Designing a minibinder against a DUF1854 protein

The target is a DUF1854 domain-containing protein from Eubacteriales.

Target sequence: MRRERAVIQYIDGPEIKITENDGIFVDAEFFHTGEKLTNLEVHRLFPKSGGNHYLVLLDEDGEQRAIIRDAEQLMPESKEVVIRALKEYYTMPRITKIQKMTEKFLIWMWTVETDRGVITFEIRNHMASIKPLYDGRVLIKDANDNRYEVLDYRKLDMKSRKMLEPKL

Starting binder: MEDEREREDAIREIRIMINVIKNLLEQGNIELAKEFLEVLLEMVKEFGIEDEELEREIEELFKEIAEKMR

The predicted pose of the binder on its target:
């Protein structure tokens, strides 16, 4: 039976090429192994003290695939992609409650409470716009390509859960 | 409000860091595992995180690192 445990690549310099995928997601190619991974997120391991040091690449299952020791050691284009992905992740509004979802002419309008206030946005295709990830995490992309995060949908209030769960 | 988001982010990052430390220990990189554990302990104290399961995992990591450093 195959193990699911991913091998973490420890990156000290230019042995990785990182390219933009979609917003917070990046793609990576590891030159030592030839491995290519897609749809990785970039997170800080040390959010207060580390700056752009010890950045972790997470896959869609939440598995740690790489640690970048220092973003300054990356190739310039990879560094630019990483910094942009980090900014997008840390500025993404976090949904804490779903007030309503209404549909008119196959276009959905969501009104949600977030840590940035109440926001109303449009979704045209729930399948393409809602991405469940690991540990109950859900990412939502609206019609204008803005993204929102639900940390753990299982911890939302009952009304919010009843609206969201059928769309997962 | 800003403090609560920072706390939520810290909890997620602590969970990620525990898994990284476990992986480092499996690969024999004890010195880096120890460095990460020290930062993890500071984060737990700074954000006042009290979680019995988390504390138990941290104690197990500390014991394993101490044993392998001997």
């Amino acid at each position: 039976m195959r193990r699911e445990r991913a091998v973490i690549q420890y990156i000290d310099g230019p042995e990785i090429k990182i390219t933009e995928n979609d917003g917070i997601f990046v793609d990576a190619e590891f030159f030592h192994t030839g491995e290519k991974l897609t749809n990785l997120e970039v997170h800080r391991l040390f959010p207060k003290s580390g700056g752009n040091h010890y950045l972790v690449l997470l896959d869609e299952d939440g598995e740690q695939r790489a640690i970048i020791r220092d973003a300054e050691q990356l190739m310039p284009e990879s560094k630019e992609v990483v910094i942009r992905a980090l900014k997008e992740y840390y500025t993404m509004p976090r949904i804490t409650k779903i007030q309503k979802m209404t549909e008119k002419f196959l276009i959905w309008m969501w009104t949600v409470e977030t840590d940035r206030g109440v926001i109303t946005f449009e979704i045209r295709n729930h399948m393409a716009s809602i991405k469940p990830l690991y540990d109950g995490r859900v990412l939502i992309k609206d019609a204008n390509d803005n993204r929102y995060e639900v940390l753990d949908y299982r911890k939302l209030d009952m009304k919010s859960r009843k609206m969201l769960e059928p769309k997962l | 409000m800003e403090d609560e988001r920072e706390r939520e982010d810290a909890i997620r990052e602590i969970r990620i860091m525990i898994n990284v430390i476990k992986n480092l220990l499996e690969q024999g990189n004890i010195e880096l595992a120890k460095e990460f554990l020290e930062v993890l302990l500071e984060m737990v104290k700074e954000f006042g995180i009290e979680d019995e399961e988390l504390e138990r995992e941290i104690e197990e990591l500390f014991k394993e690192i101490a044993e392998k450093m001997r």

Every structure and effect described here is predicted, and none rests on a binding measurement.

What does I16L, in the binder's first helix, do to the starting design? Result: it is expected to enhance affinity, and this variant becomes the running best. Ile16 rests against target Leu58. Leucine keeps that contact, reaches target His43 and makes a backbone hydrogen bond to target Gln64, while binder Asn23 gains hydrogen bonds to target Arg5 and Gln64. Leucine branches farther from the backbone than isoleucine, which probably suits both the helix and this largely nonpolar patch.

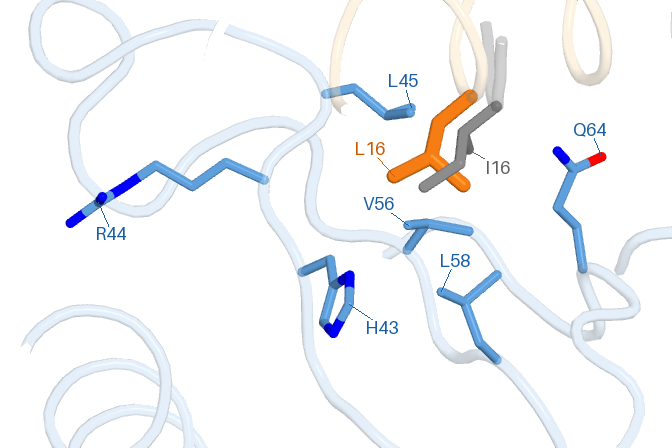
I16L near target His43, Leu58 and Gln64, with the old side chain gray, the new one orange and target residues blue. The close-ups each come from a single predicted structure, whose polar contacts are dashed; the text counts only contacts that most of the models share.

How do M17K and N19H, both in the first helix, fare together? Result: the modelled interaction gets much weaker. Lys17 stays against target Leu45 and Phe46, as methionine did, and adds a hydrogen bond to the Leu45 backbone. His19 hydrogen-bonds to target Gln64, which asparagine only grazed. Placing a charge against hydrophobic side chains may cost more than these bonds return, but the two substitutions cannot be separated.

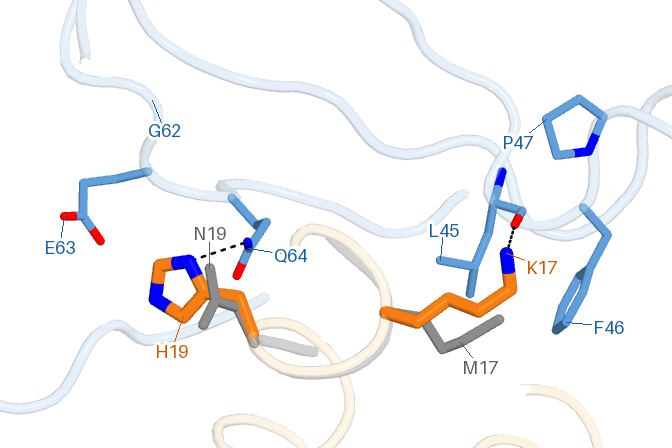
M17K and N19H with target Leu45, Phe46 and Gln64.

What happens when E13Q removes a charge from the same helix? Result: predicted binding is essentially unchanged, and the substitution is not kept. Binder Glu13 lies against target Arg44 and Pro47 and hydrogen-bonds to Tyr90. Glutamine retains the Pro47 contact and bonds instead to the backbone of target Arg44 and Leu45. The negative charge seems dispensable when a polar side chain of the same size takes over.

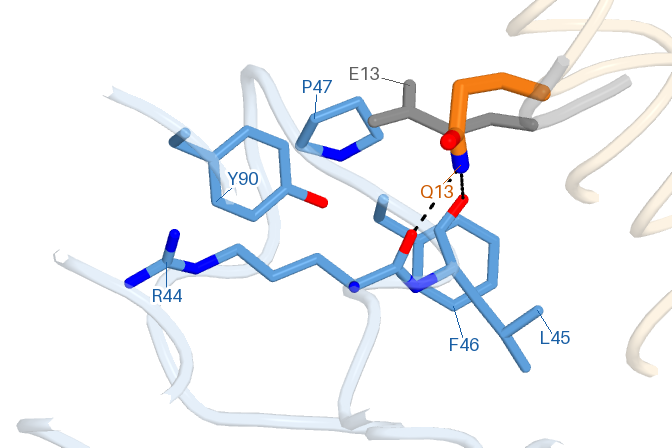
E13Q with target Arg44, Leu45, Pro47 and Tyr90.

What about E6N, E13L and E26V, spread along the first helix? Result: the calculation strongly disfavors this variant. It yields no reliable bound arrangement, so the new contacts are unknown. In the running best, binder Glu6 and Glu26 form salt bridges with target Lys48 and Arg5, and Glu13 bonds to target Tyr90. Removing these acids together plausibly weakens the attraction to a surface rich in basic residues.

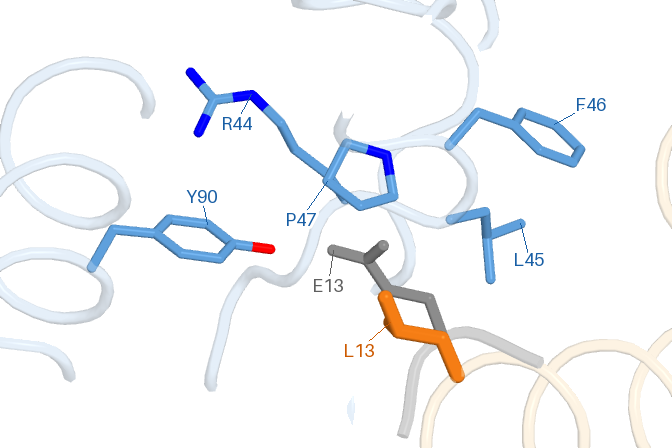
E13L with target Arg44, Pro47 and Tyr90.

How does the first helix respond to R5E with R12N? Result: predicted binding is sharply reduced. Again the model cannot place the binder with confidence. Binder Arg5 had formed a salt bridge with target Asp115 and hydrogen bonds to the backbone of Tyr90 and Met92, while binder Arg12 bonded to target Tyr89. Both arginines sit near positive target residues, yet their specific bonds may outweigh that repulsion. Glutamate cannot donate such bonds and would repel Asp115, though its share of the loss is unknown.

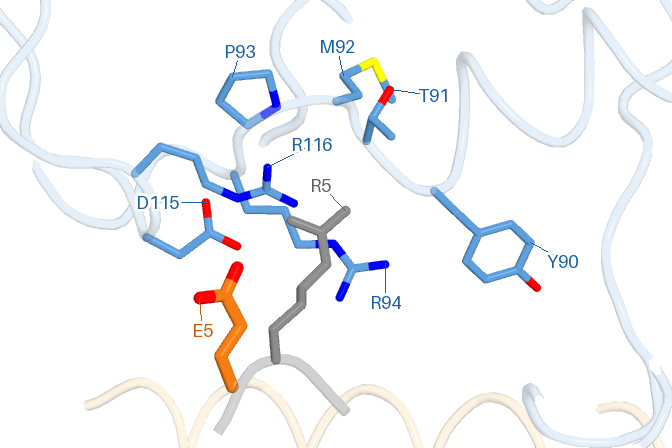
R5E, laid onto the earlier design's pose, with target Tyr90, Met92, Arg94 and Asp115.

What comes of pairing L16F in the first helix with V39T in the second? Result: the pair is expected to reduce affinity greatly. Phe16 still meets target His43, Leu58 and Gln64, and Thr39 touches target Phe46 as valine did, so these contacts say little about the drop. The ring may be too bulky for the site, or the threonine hydroxyl may be poorly suited to an aromatic neighbor.

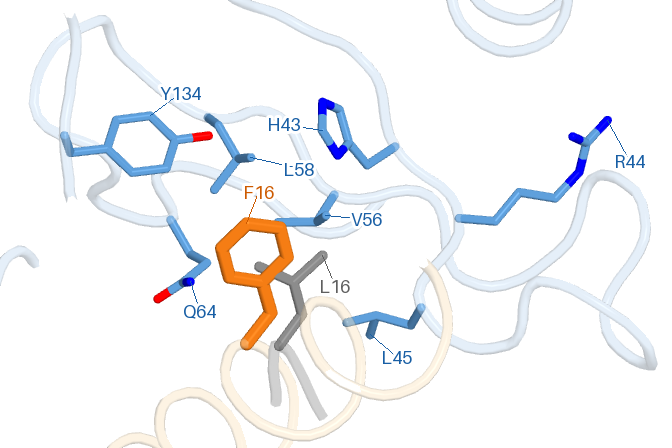
L16F with target His43, Leu58 and Gln64.

Where do D9L, R12K and N23D, all in the first helix, lead? Result: the modelled interaction becomes far weaker. No dependable complex emerges. Binder Asp9 had paired with target Arg94, Arg12 had bonded to target Tyr89, and Asn23 to target Arg5 and Gln64. Leucine cannot form a salt bridge, lysine offers fewer hydrogen-bonding options than arginine, and aspartate lacks asparagine's donor group. Any of these could contribute.

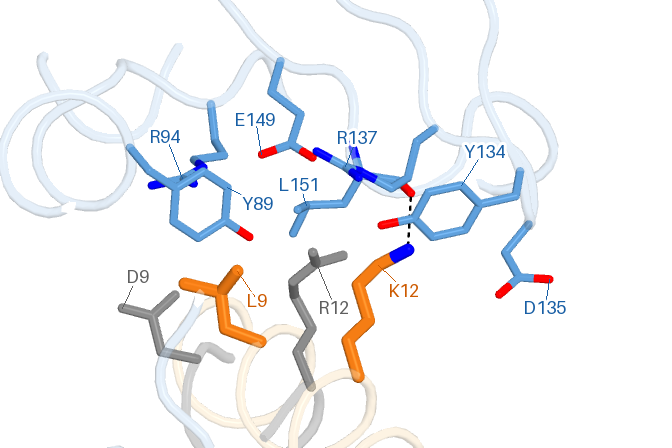
R12K and D9L with target Tyr89, Arg94 and Glu149.

What does an aromatic ring do at binder position 13, through E13Y? Result: predicted binding falls steeply. Tyrosine keeps the contact with target Pro47 but gives up Arg44 and Tyr90, leaning on target His43 and hydrogen-bonding to it. Binder Leu16 loses its own contact with His43, which suggests that the larger side chain intrudes on its neighbor.

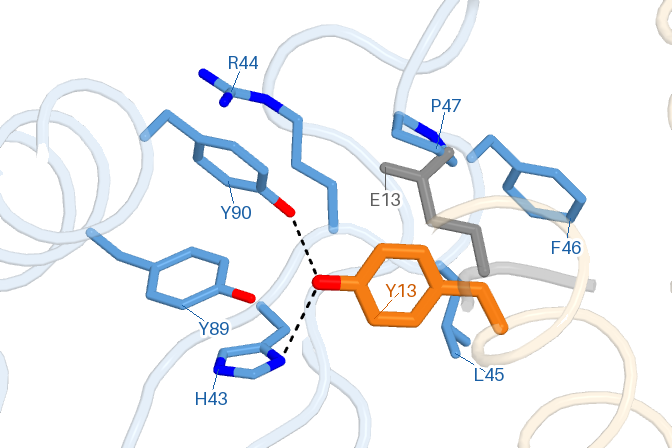
E13Y with target His43, Arg44, Pro47 and Tyr90.

How does the combination of R12Y, E13I and N23E compare? Result: it is disfavored by the calculation. Tyr12 leaves target Tyr89 for His43 and Tyr134. Ile13 touches target Leu45 in place of glutamate's partners and has no polar group for Tyr90. Glu23 forms a salt bridge with target Arg5 but lacks asparagine's bond to Gln64. With so much rearranged, this variant alone does not identify a cause.

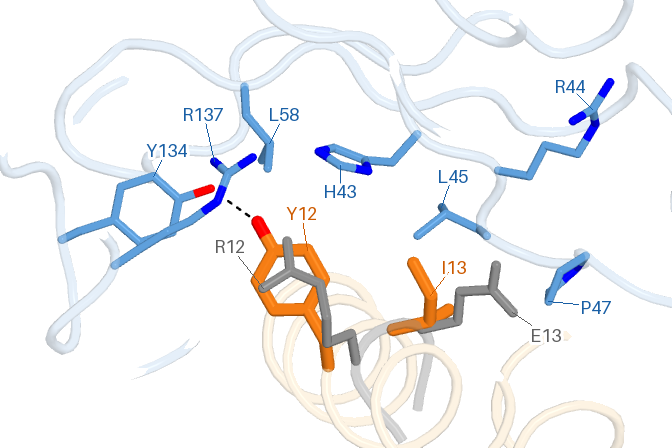
R12Y and E13I with target His43, Leu45 and Tyr134.

And R12Y by itself? Result: predicted affinity stays about level, so the running best keeps Arg12. Tyrosine trades arginine's contacts with target Tyr89 and Leu151 for hydrogen bonds to His43 and Tyr134, and it removes a positive charge near target Arg94 and Arg137. The exchange appears even, pointing to E13I, N23E or the combination as the previous variant's problem. Binder Arg5 also loses its bond to the target Tyr90 backbone, so that loss alone need not be costly.

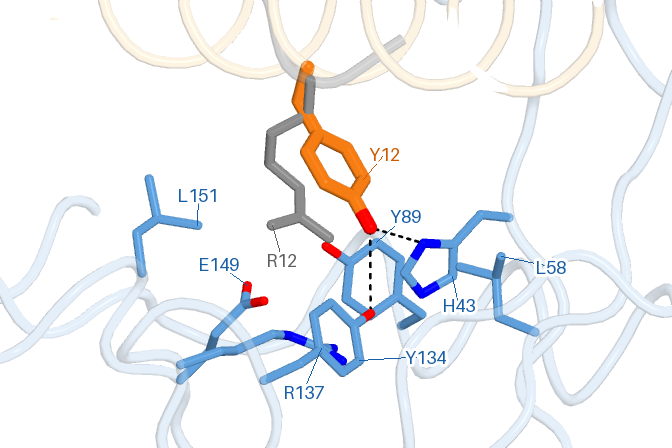
R12Y with target His43, Tyr89 and Tyr134.

What follows from reversing the charge at binder position 13 with E13R? Result: a large reduction in affinity is expected. Arginine still hydrogen-bonds to target Tyr90, adds a bond to the Arg44 backbone and spreads over His43, Leu45 and Pro47. As with tyrosine, binder Leu16 loses His43. Extra bulk, and a positive charge beside target Arg44, may outweigh the added contacts.

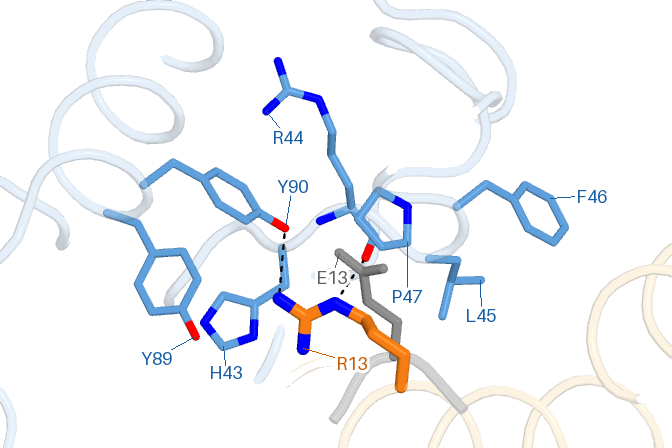
E13R with target His43, Arg44, Pro47 and Tyr90.

What if I14A and M17A trim two side chains on the first helix? Result: predicted binding is improved, and both substitutions join the running best. Ile14 had no consistent target contact, and alanine there only brushes target Leu45 and Pro47. Ala17 retains methionine's contacts with target Leu45 and Phe46. Meanwhile binder Leu16 gains target Leu45 and Val56, and Glu13 settles against target Tyr90. Smaller side chains may let the helix sit closer, although neither substitution is tested alone.

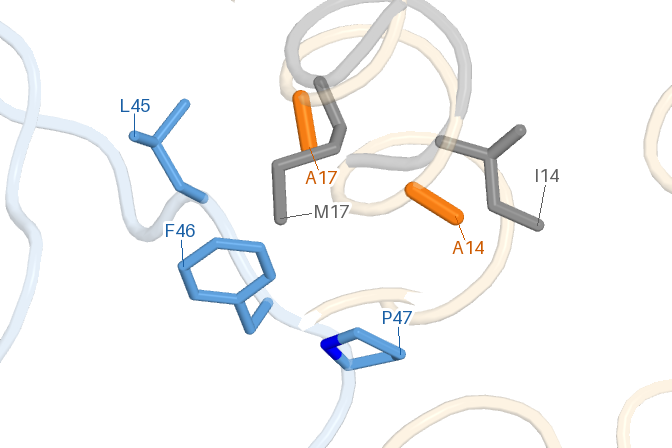
M17A and I14A with target Leu45, Phe46 and Pro47.

What is the effect of E8Q, N19S and E26R along that helix? Result: the modelled interaction gets stronger, and all three are carried forward. Ser19 hydrogen-bonds to target Gln64, which asparagine hardly reached, and binder Leu24 gains target Ile67. However, Gln8 gives up a salt bridge with target Arg94, and Arg26 replaces one with target Arg5 by a pairing of like charges. The contacts do not readily explain the gain, especially since His19 also bonded to Gln64 in a disfavored variant.

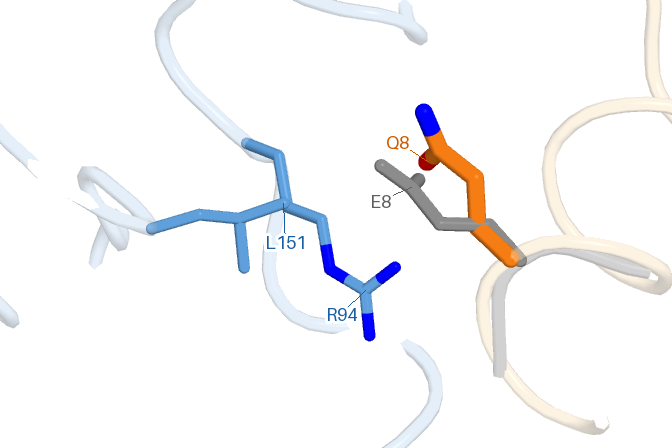
E8Q with target Arg94 and Leu151.

What does M43G do in the binder's second helix? Result: the calculation shows no real preference, and the running best stands. Methionine lies against target Phe46 and Pro47, whereas glycine only skims Pro47 and Lys48. Binder Phe47 also loses target Pro47, while binder Glu46 gains target Lys48. Methionine's packing apparently contributes little, or is compensated nearby.

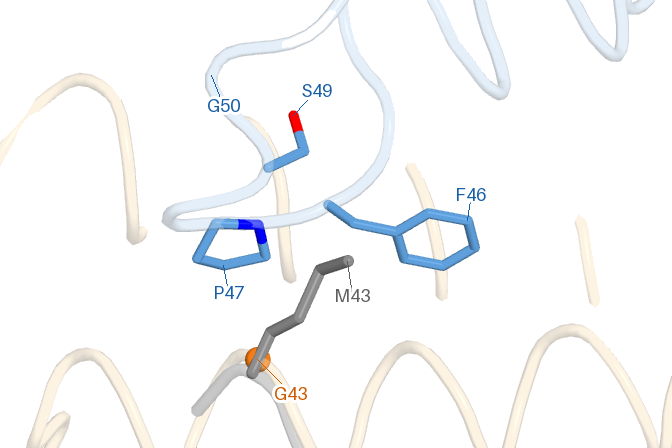
M43G with target Phe46 and Pro47.

How does lysine fare at binder position 13, with E13K? Result: predicted binding is reduced. Lysine keeps target Pro47 and bonds to the Arg44 backbone but lets go of Tyr90. Binder Arg12 loses both its hydrogen bond to target Tyr89 and the salt bridge it makes with Glu149 in the running best. As with arginine, a long, positive side chain seems to disturb its neighbors.

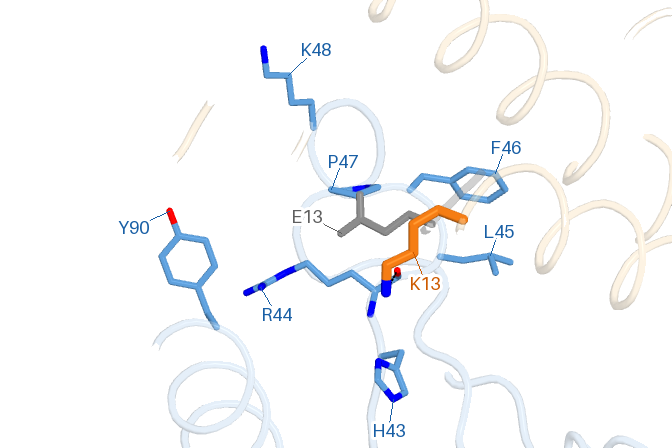
E13K with target Arg44, Pro47 and Tyr90.

What happens when E13V and S19T add branched side chains to the first helix? Result: the pair is heavily disfavored by the calculation. Val13 touches target Leu45 and Pro47 but loses Arg44 and Tyr90. Thr19 rests against target Gln64 without serine's hydrogen bond. Both residues branch next to the backbone, which helices tend to dislike, so lost polar bonds and a less stable helix are both possible causes.

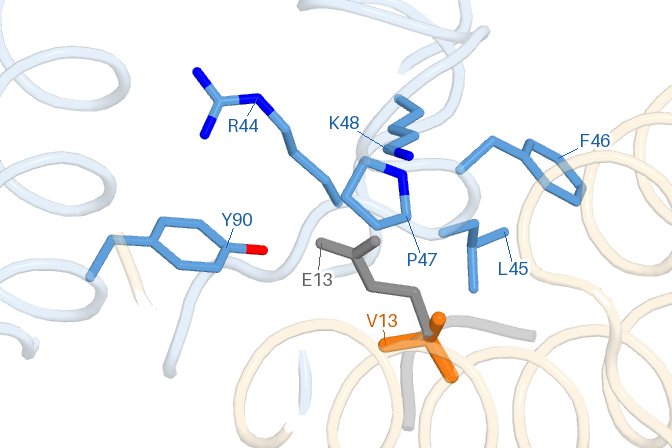
E13V with target Leu45, Pro47 and Tyr90.

What does V20L in the first helix do alongside M43G? Result: the modelled interaction gets weaker, and neither is kept. Leu20 holds on to target Leu45 but exchanges Gln64 for Ile67, and Gly43 again makes only faint contact. Binder Leu16 loses target His43, and Arg12 loses its salt bridge with target Glu149. Since M43G alone is roughly neutral, the larger leucine is the likelier cause, perhaps by shifting the helix.

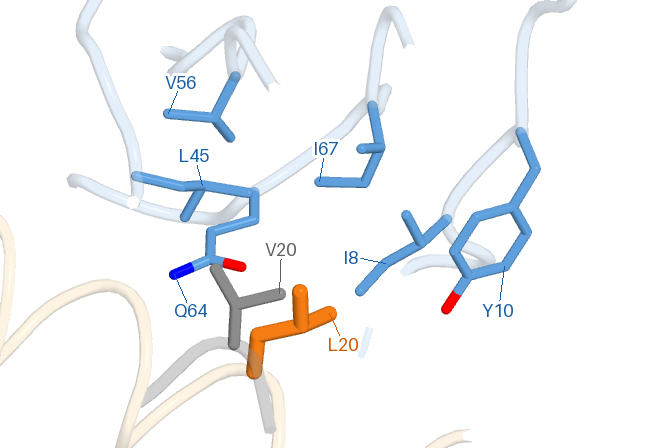
V20L with target Leu45, Gln64 and Ile67.

The best design overall carries E8Q, I14A, I16L, M17A, N19S and E26R. Its modelled interface is confident, and its predicted binding is far better than the starting binder's.

Final binder: MEDERERQDAIREARLAISVIKNLLRQGNIELAKEFLEVLLEMVKEFGIEDEELEREIEELFKEIAEKMR

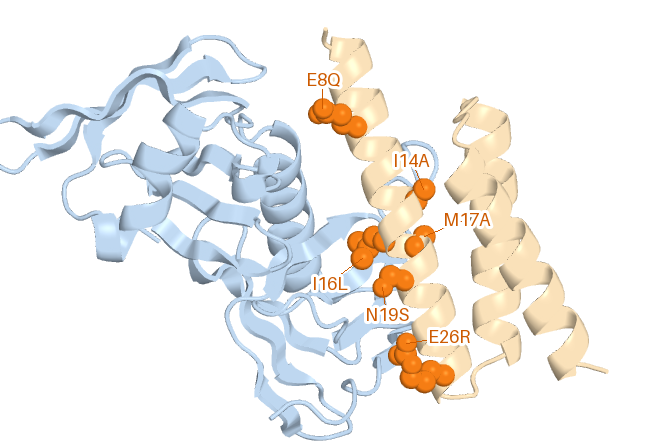
The final complex, with the target pale blue, the binder pale orange and side chains that differ from the start as orange spheres.

Against this target, the predictions favor a first helix with compact hydrophobic side chains at its center: leucine at 16 against target His43, Leu45, Val56 and Leu58, alanine at 17 (tested with alanine at 14), and valine at 20. From the second helix, binder Phe36, Val39 and Leu40 cover target Phe46, while Met43 appears dispensable. Variants with more bulk at 16 or 20, or lysine at 17, are disfavored, though each carries another substitution.

Around that center, the favored design keeps binder Arg5 for target Asp115 and the nearby backbone, Glu6 for target Lys48, Asp9 for target Arg94, and Ser19 and Asn23 for target Gln64, all changed only in combination. Position 12 accepts arginine or tyrosine, while the salt bridges from 8 and 26 seem optional. At position 13, the predictions favor a medium-sized polar residue, glutamate or glutamine. Tyrosine, arginine and lysine there each reduce predicted binding, and every variant with leucine, isoleucine or valine there is also disfavored.